# A helical minibinder against an Aquabacterium DUF4345 protein

The surface this binder covered was largely helical and rich in leucines and aromatic rings, with a few polar and charged side chains among them. It belonged to a DUF4345 domain-containing protein from an unclassified Aquabacterium, and the sequence used may be a single domain of that protein.

Target: MNGLKRILALGLAGNGLTMLLSPGYWYEHVPGVSLTGPLNTHFVRDIGCAYMAASAALAWGLLDARLARPMTALAALFLVLHAAVHLYELSMGICGWSSWLRAFPGVTLPALLTLMTIGVERTRRA

Starting binder, 93 residues in three helices: DYEEMLEDLEPLEDTLDEVRDIVDAIFDDDDDDDSSEKFDELVDEFLDDIEEVIEDAMENGEDKFEVRMKIFKKVIQFQFKLMKFLKDKFEKN

All structures and binding changes here were predicted by computation, not observed in experiments. Each variant was built on the current lead, the best design up to that point, and compared with it. Mutated positions always belong to the binder, and the residues they touch belong to the target.

## The binder's first and third helices

The first variant changed P to K at position 11 and L to N at position 16, both in helix 1. The starting design had no reliable placement on the target, so neither old residue had known partners. With these mutations, binding was predicted to be poorer. The variant also lacked a dependable pose, leaving no contacts to explain the drop.

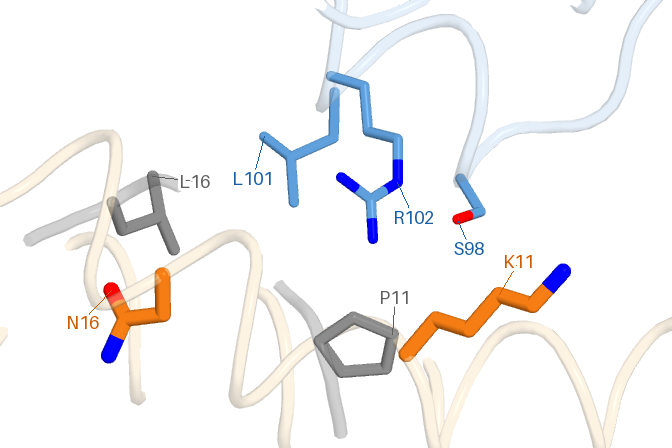
P to K at 11 and L to N at 16 near target S98, L101 and R102, with old side chains gray, new ones orange and target residues blue. Dashes in these pictures mark polar contacts in a single prediction; the description keeps to bonds found in a majority of the models.

Next came L to S at position 12 in helix 1, with K to I at 87 and F to K at 90 in helix 3, again without known partners. Introducing them gave looser predicted binding. No pose emerged, though giving up two large nonpolar side chains may have been costly.

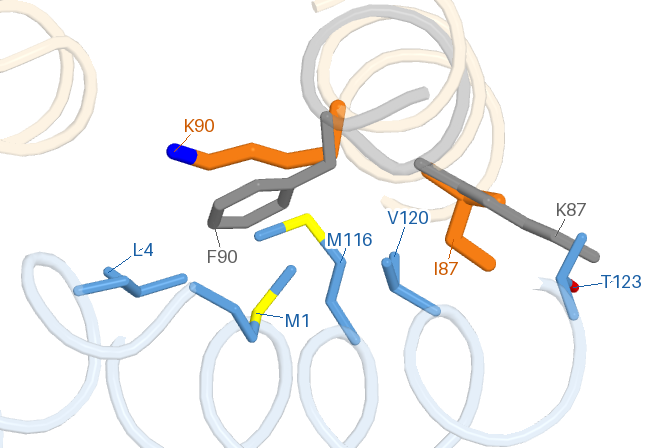
F to K at 90 and K to I at 87, with target M1, L4, M116, V120 and T123.

Three helix 3 residues with no assigned contacts changed together: R to L at position 68, F to L at 78 and L to V at 82. The binder ranked below the current lead in predicted binding. It remained unplaced, and no single mutation could be blamed.

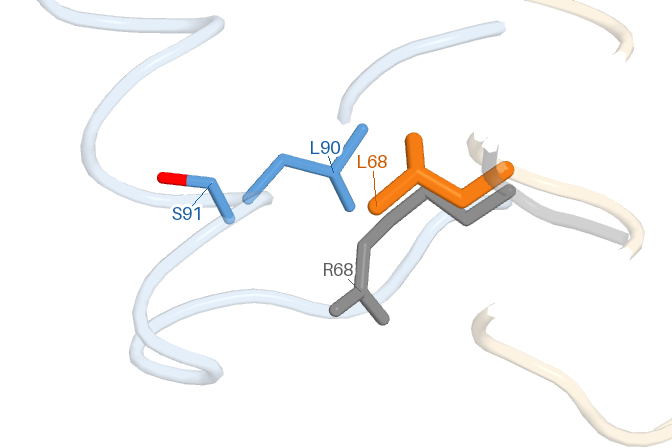
R to L at 68 beside target L90 and S91, with the old binder laid onto the new pose.

The same helix then took F to M at position 72 and Q to D at 79, whose partners were also unknown. This pair was modelled to bind more loosely, with no trustworthy interface to show why.

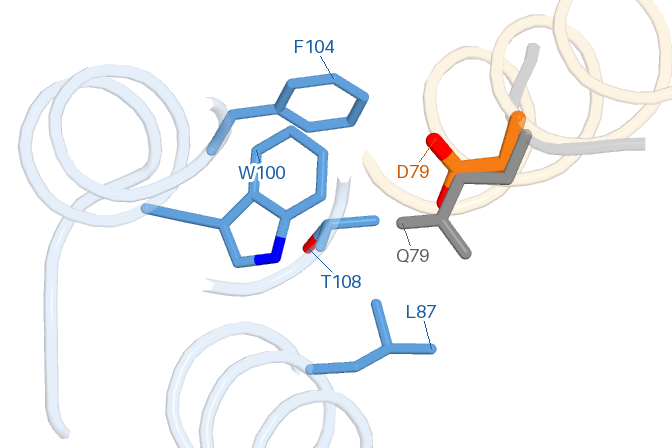
Q to D at 79, with target L87, W100, F104 and T108.

F to D at position 90 exchanged an aromatic ring of unknown contacts for a small acid. This variant was a weaker predicted binder than the current lead. It too was unplaced, but both charged replacements at 90 had now accompanied losses, suggesting a use for the ring.

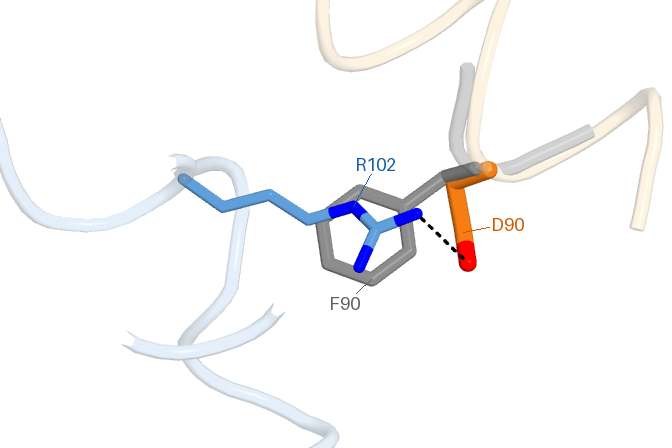
F to D at 90 and target R102, with the old binder laid onto the new pose.

P to E at position 11 replaced a proline that likewise had no defined partner. Swapped into the current lead, it left predicted binding about the same. The pose stayed uncertain, and the starting design remained the lead.

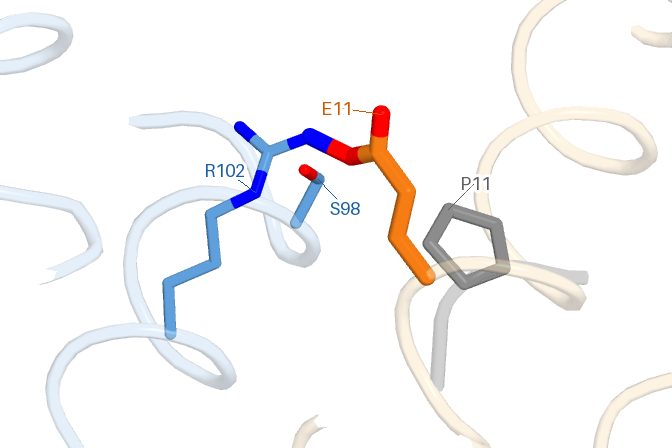
P to E at 11, with target S98 and R102.

## Helix 3 and the loop after helix 1

The next variant combined F to Y at position 27 in the loop, Q to D at 79 and E to L at 91, none with established contacts. Once these were made, binding was predicted to be better, and this became the current lead. A credible pose appeared: binder Y27 grazed target M116, D79 lay against W100, and L91 rested on V120 and T123. A leucine plausibly suited that valine and threonine better than an acid had, but the three mutations shared the credit.

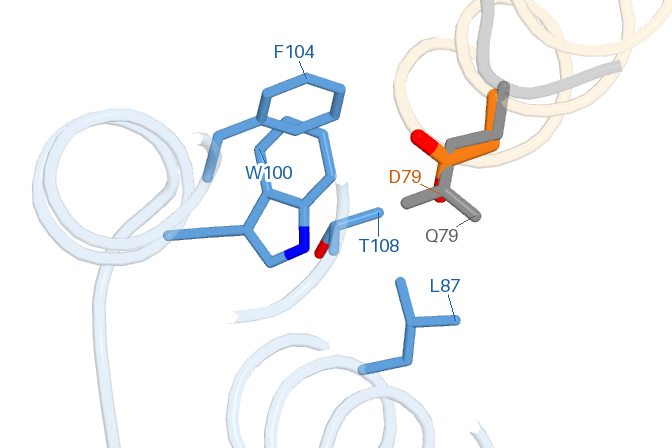
Q to D at 79, with target L87, W100, F104 and T108.

F to Y at position 72 added a hydroxyl to a ring that sat against target L87, L90 and S91. Introducing it gave looser computed binding. The pose became unreliable, perhaps because a hydroxyl at the ring's tip found no hydrogen-bond partner to repay its loss of water.

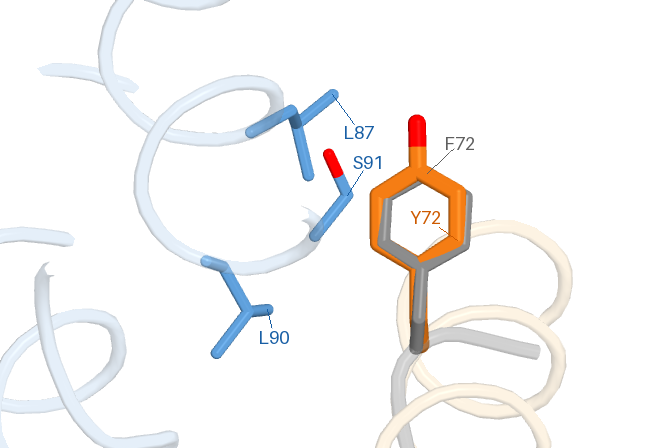
F to Y at 72, with target L87, L90 and S91.

I to S at position 71 and F to I at 78 altered residues that touched target W97 and F104, respectively. With both, the binder ranked far below the current lead in predicted binding and lost its defined placement. Shrinking two side chains that covered aromatic rings probably removed too much nonpolar contact.

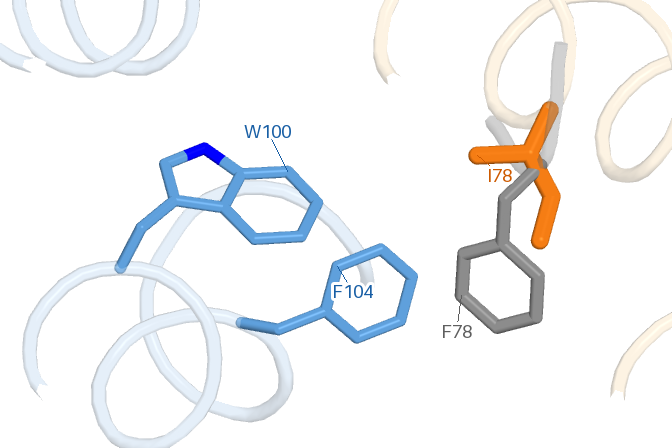
F to I at 78, with target W100 and F104.

## Around target R102 and M116

D to P at position 8 was paired with P to E at 11. The aspartate had no consistent partner, and the old proline only brushed target R102. The pair was predicted to bind more tightly and was carried forward. Binder P8 settled against target S98, and E11 formed a salt bridge with R102. Binder L12 also reached R102, while M5 gained a backbone hydrogen bond to W97. The charge pairing was a plausible contributor, although E11 alone had made no difference in the unplaced starting design.

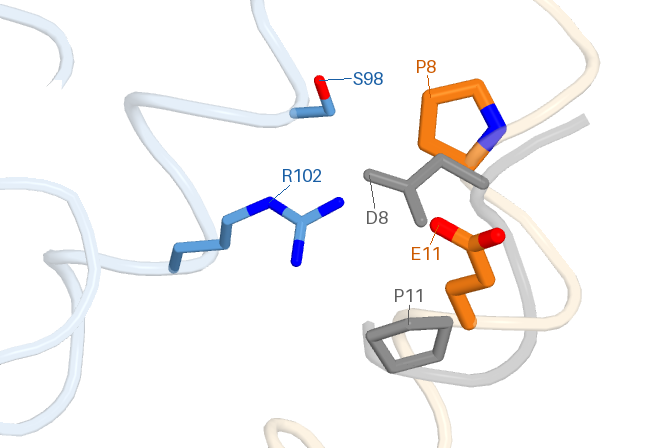
P to E at 11 and D to P at 8, with target S98 and R102.

M to L at position 83 changed a residue lying on target L112 and L115. This variant was a stronger predicted binder and became the current lead. Leucine kept both partners and added M116, while binder L82 gained contact with target L112. Here the gain belonged to a single mutation: the branched, less flexible side chain probably fitted this greasy patch more snugly.

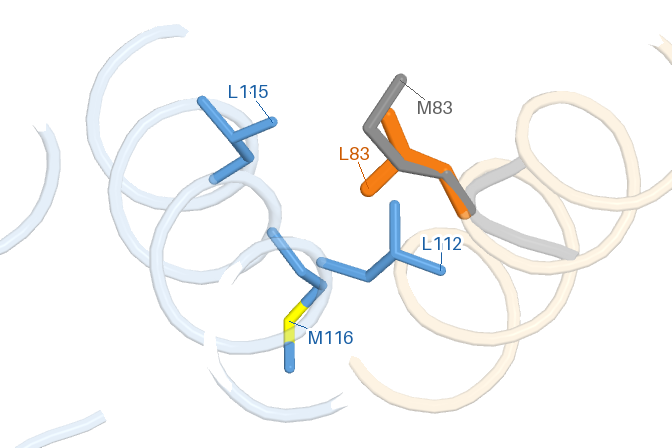
M to L at 83, with target L112, L115 and M116.

## Around target L90 and F104

L to M at position 16 came with R to N at 68. The leucine had touched target L101, while the arginine hydrogen-bonded to the backbone of S91 and lay against M92 and G93. Swapped in together, they boosted predicted binding and were kept. Binder M16 now met target F104, and N68 bonded to the backbone of L90. Binder P8 gained target W97, and F46 and F78 gained W100, whereas L12 and L47 left W97 and D79 loosened from W100. The benefit may have come from this broad resettling.

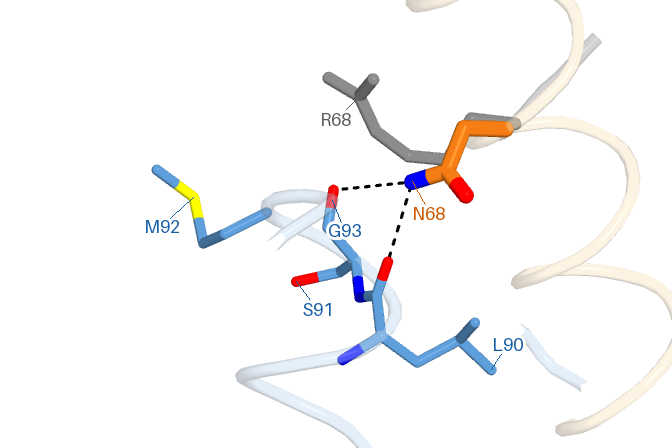
R to N at 68, with target L90, S91, M92 and G93.

F to M at position 72 returned on its own, replacing the ring against target L87, L90 and S91. With this mutation, binding was expected to be comparable, and the lead was unchanged. Methionine kept only S91, and binder N68 lost its hydrogen bond. Binder I71 and V75 picked up target L90 and L87, however, so neighbors seemed to compensate.

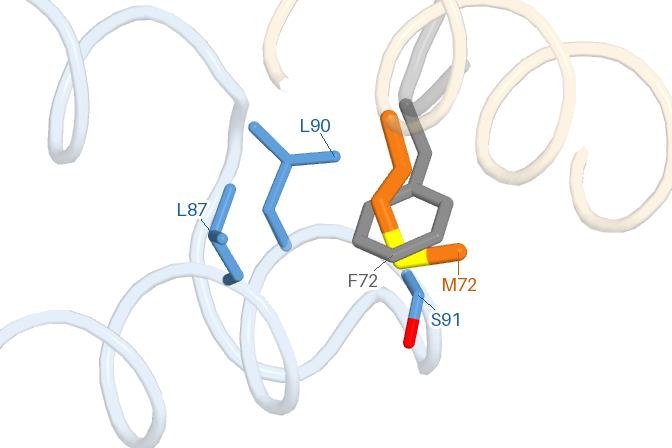
F to M at 72, with target L87, L90 and S91.

## The far end of helix 3 and the F104 patch

D to S at position 79 accompanied F to M at 90. The aspartate only skimmed target L87, W100, F104, T108 and L112, whereas the phenylalanine nestled among M1, M116, V120 and R124. Introducing both gave much looser predicted binding, and the pose was no longer dependable. Losing the ring was the likelier cause, consistent with the earlier replacements at 90, but the serine could not be cleared.

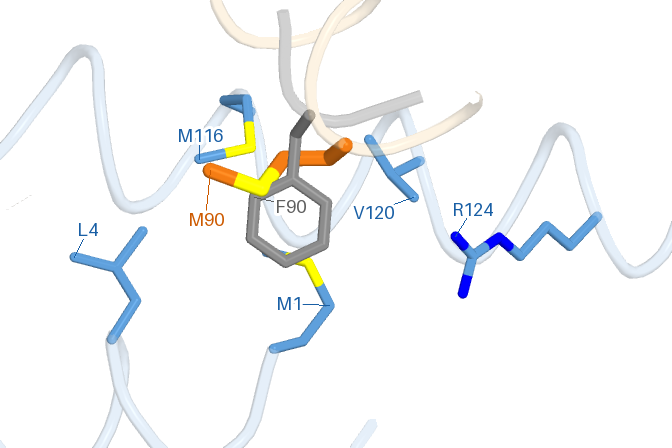
F to M at 90, with target M1, L4, M116, V120 and R124.

L to I at position 82 reshaped a side chain touching target F104 and L112. The binder ranked below the current lead in predicted binding. Isoleucine kept both partners, but helix 1 contacts shifted: binder L12 gained target W97, S98 and R102, while P8, T15 and E18 lost W97, L101 and P105, respectively. Branching nearer the backbone may have disturbed how the helices sat together.

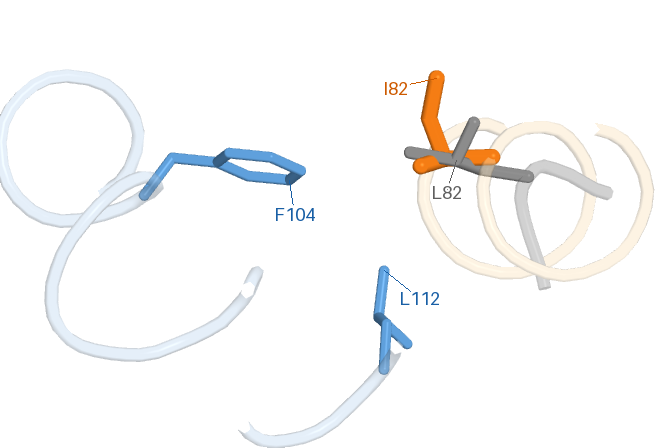
L to I at 82, with target F104 and L112.

E to M at position 11, E to I at 18 and L to Q at 82 came together. The old residues had supplied the salt bridge to target R102, contact with P105, and contact with F104 and L112, respectively. The trio was modelled to bind far more loosely, without a reliable pose. Removing the charge pair and putting an amide in a nonpolar site could each have contributed.

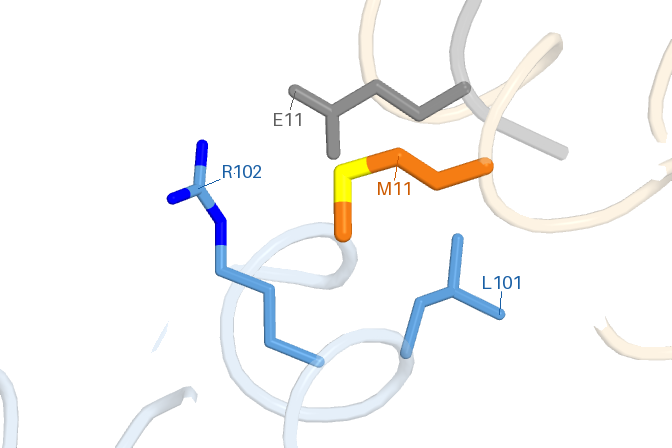
E to M at 11, with target L101 and R102.

V to T at position 19 and F to Y at 78 each introduced a hydroxyl. The valine had touched target F104 and L109, and the phenylalanine W100 and F104. This variant was a far weaker predicted binder. Binder T19 kept its partners, but Y78 held no steady target contact, which hinted that the aromatic patch accommodated its hydroxyl poorly.

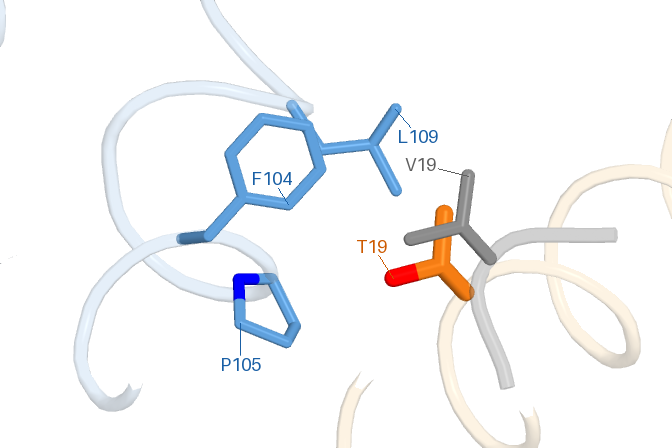
V to T at 19, with target F104, P105 and L109.

## Both ends of helix 3 and target L109

F to W at position 72 was joined by L to M at 91. The ring had rested on target L87, L90 and S91, and the leucine on V120 and T123. Swapped into the current lead, they improved predicted binding and were retained. Binder W72 kept L90 and S91 and hydrogen-bonded to the backbone of L87, M91 extended its contacts to R124, and I26 gained target I7. Tryptophan's ring NH may have reached a partner that tyrosine's hydroxyl could not, though methionine's longer reach could also explain the gain.

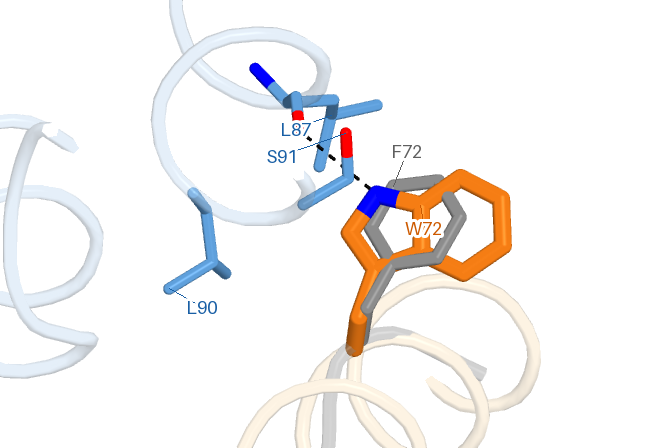
F to W at 72, with target L87, L90 and S91.

V to Y at position 19 was combined with I to V at 54 in helix 2. The valine had sat on target F104 and L109, while the isoleucine just grazed W97. With these made, binding was predicted to be far poorer. Binder Y19 kept only L109, V54 had no steady contact, and E18 lost target P105. The tyrosine was probably too bulky, though the shorter side chain at 54 may also have mattered.

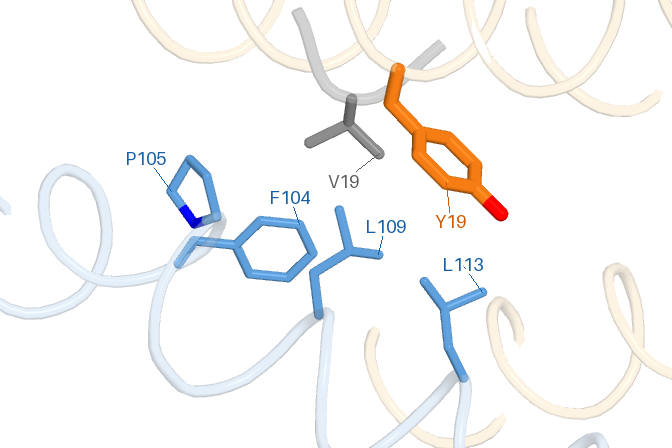
V to Y at 19, with target F104, P105, L109 and L113.

## What this target wants from a binder

The best design was the variant that introduced W72 and M91. It had a confidently modelled interface and far better predicted binding than the start.

Final binder: DYEEMLEPLEELEDTMDEVRDIVDAIYDDDDDDDSSEKFDELVDEFLDDIEEVIEDAMENGEDKFEVNMKIWKKVIQFDFKLLKFLKDKFMKN

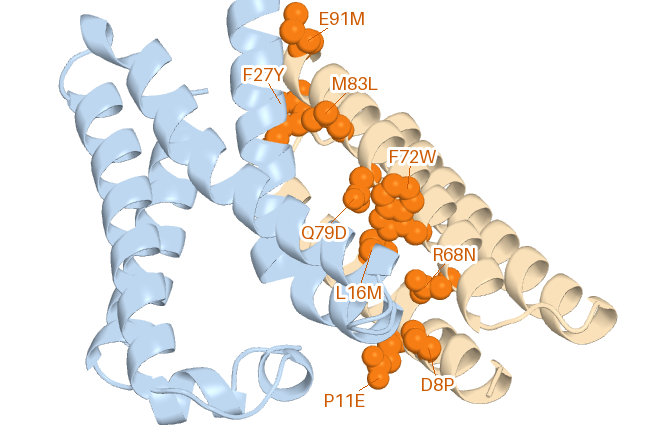
The whole final complex, with the target pale blue, the binder pale orange and side chains that differ from the start as orange spheres.

The predictions favored nonpolar cover for the target's aromatic rings. Binder P8, L9, F46, I50 and I71 met W97; F46, V75 and F78 met W100; and M16, V19, F78 and L82 met F104. Farther along, leucines at binder 82, 83 and 86 covered the target stretch from L112 to M116, while F90 and M91 held the region around M116, V120 and R124. Shape counted too, with leucine preferred to isoleucine at 82 and to methionine at 83.

Polar groups were favored where they had a partner: binder E11 with target R102, N68 and W72 with the backbones of target L90 and L87, and binder K87 with target T123.

The predictions argued against tyrosine at 72 and aspartate at 90. Less directly, since other mutations came along, they discouraged any other loss of phenylalanine at 78 or 90, a small polar residue at 71, glutamine at 82, a bulky ring at 19 and removal of the acid at 11.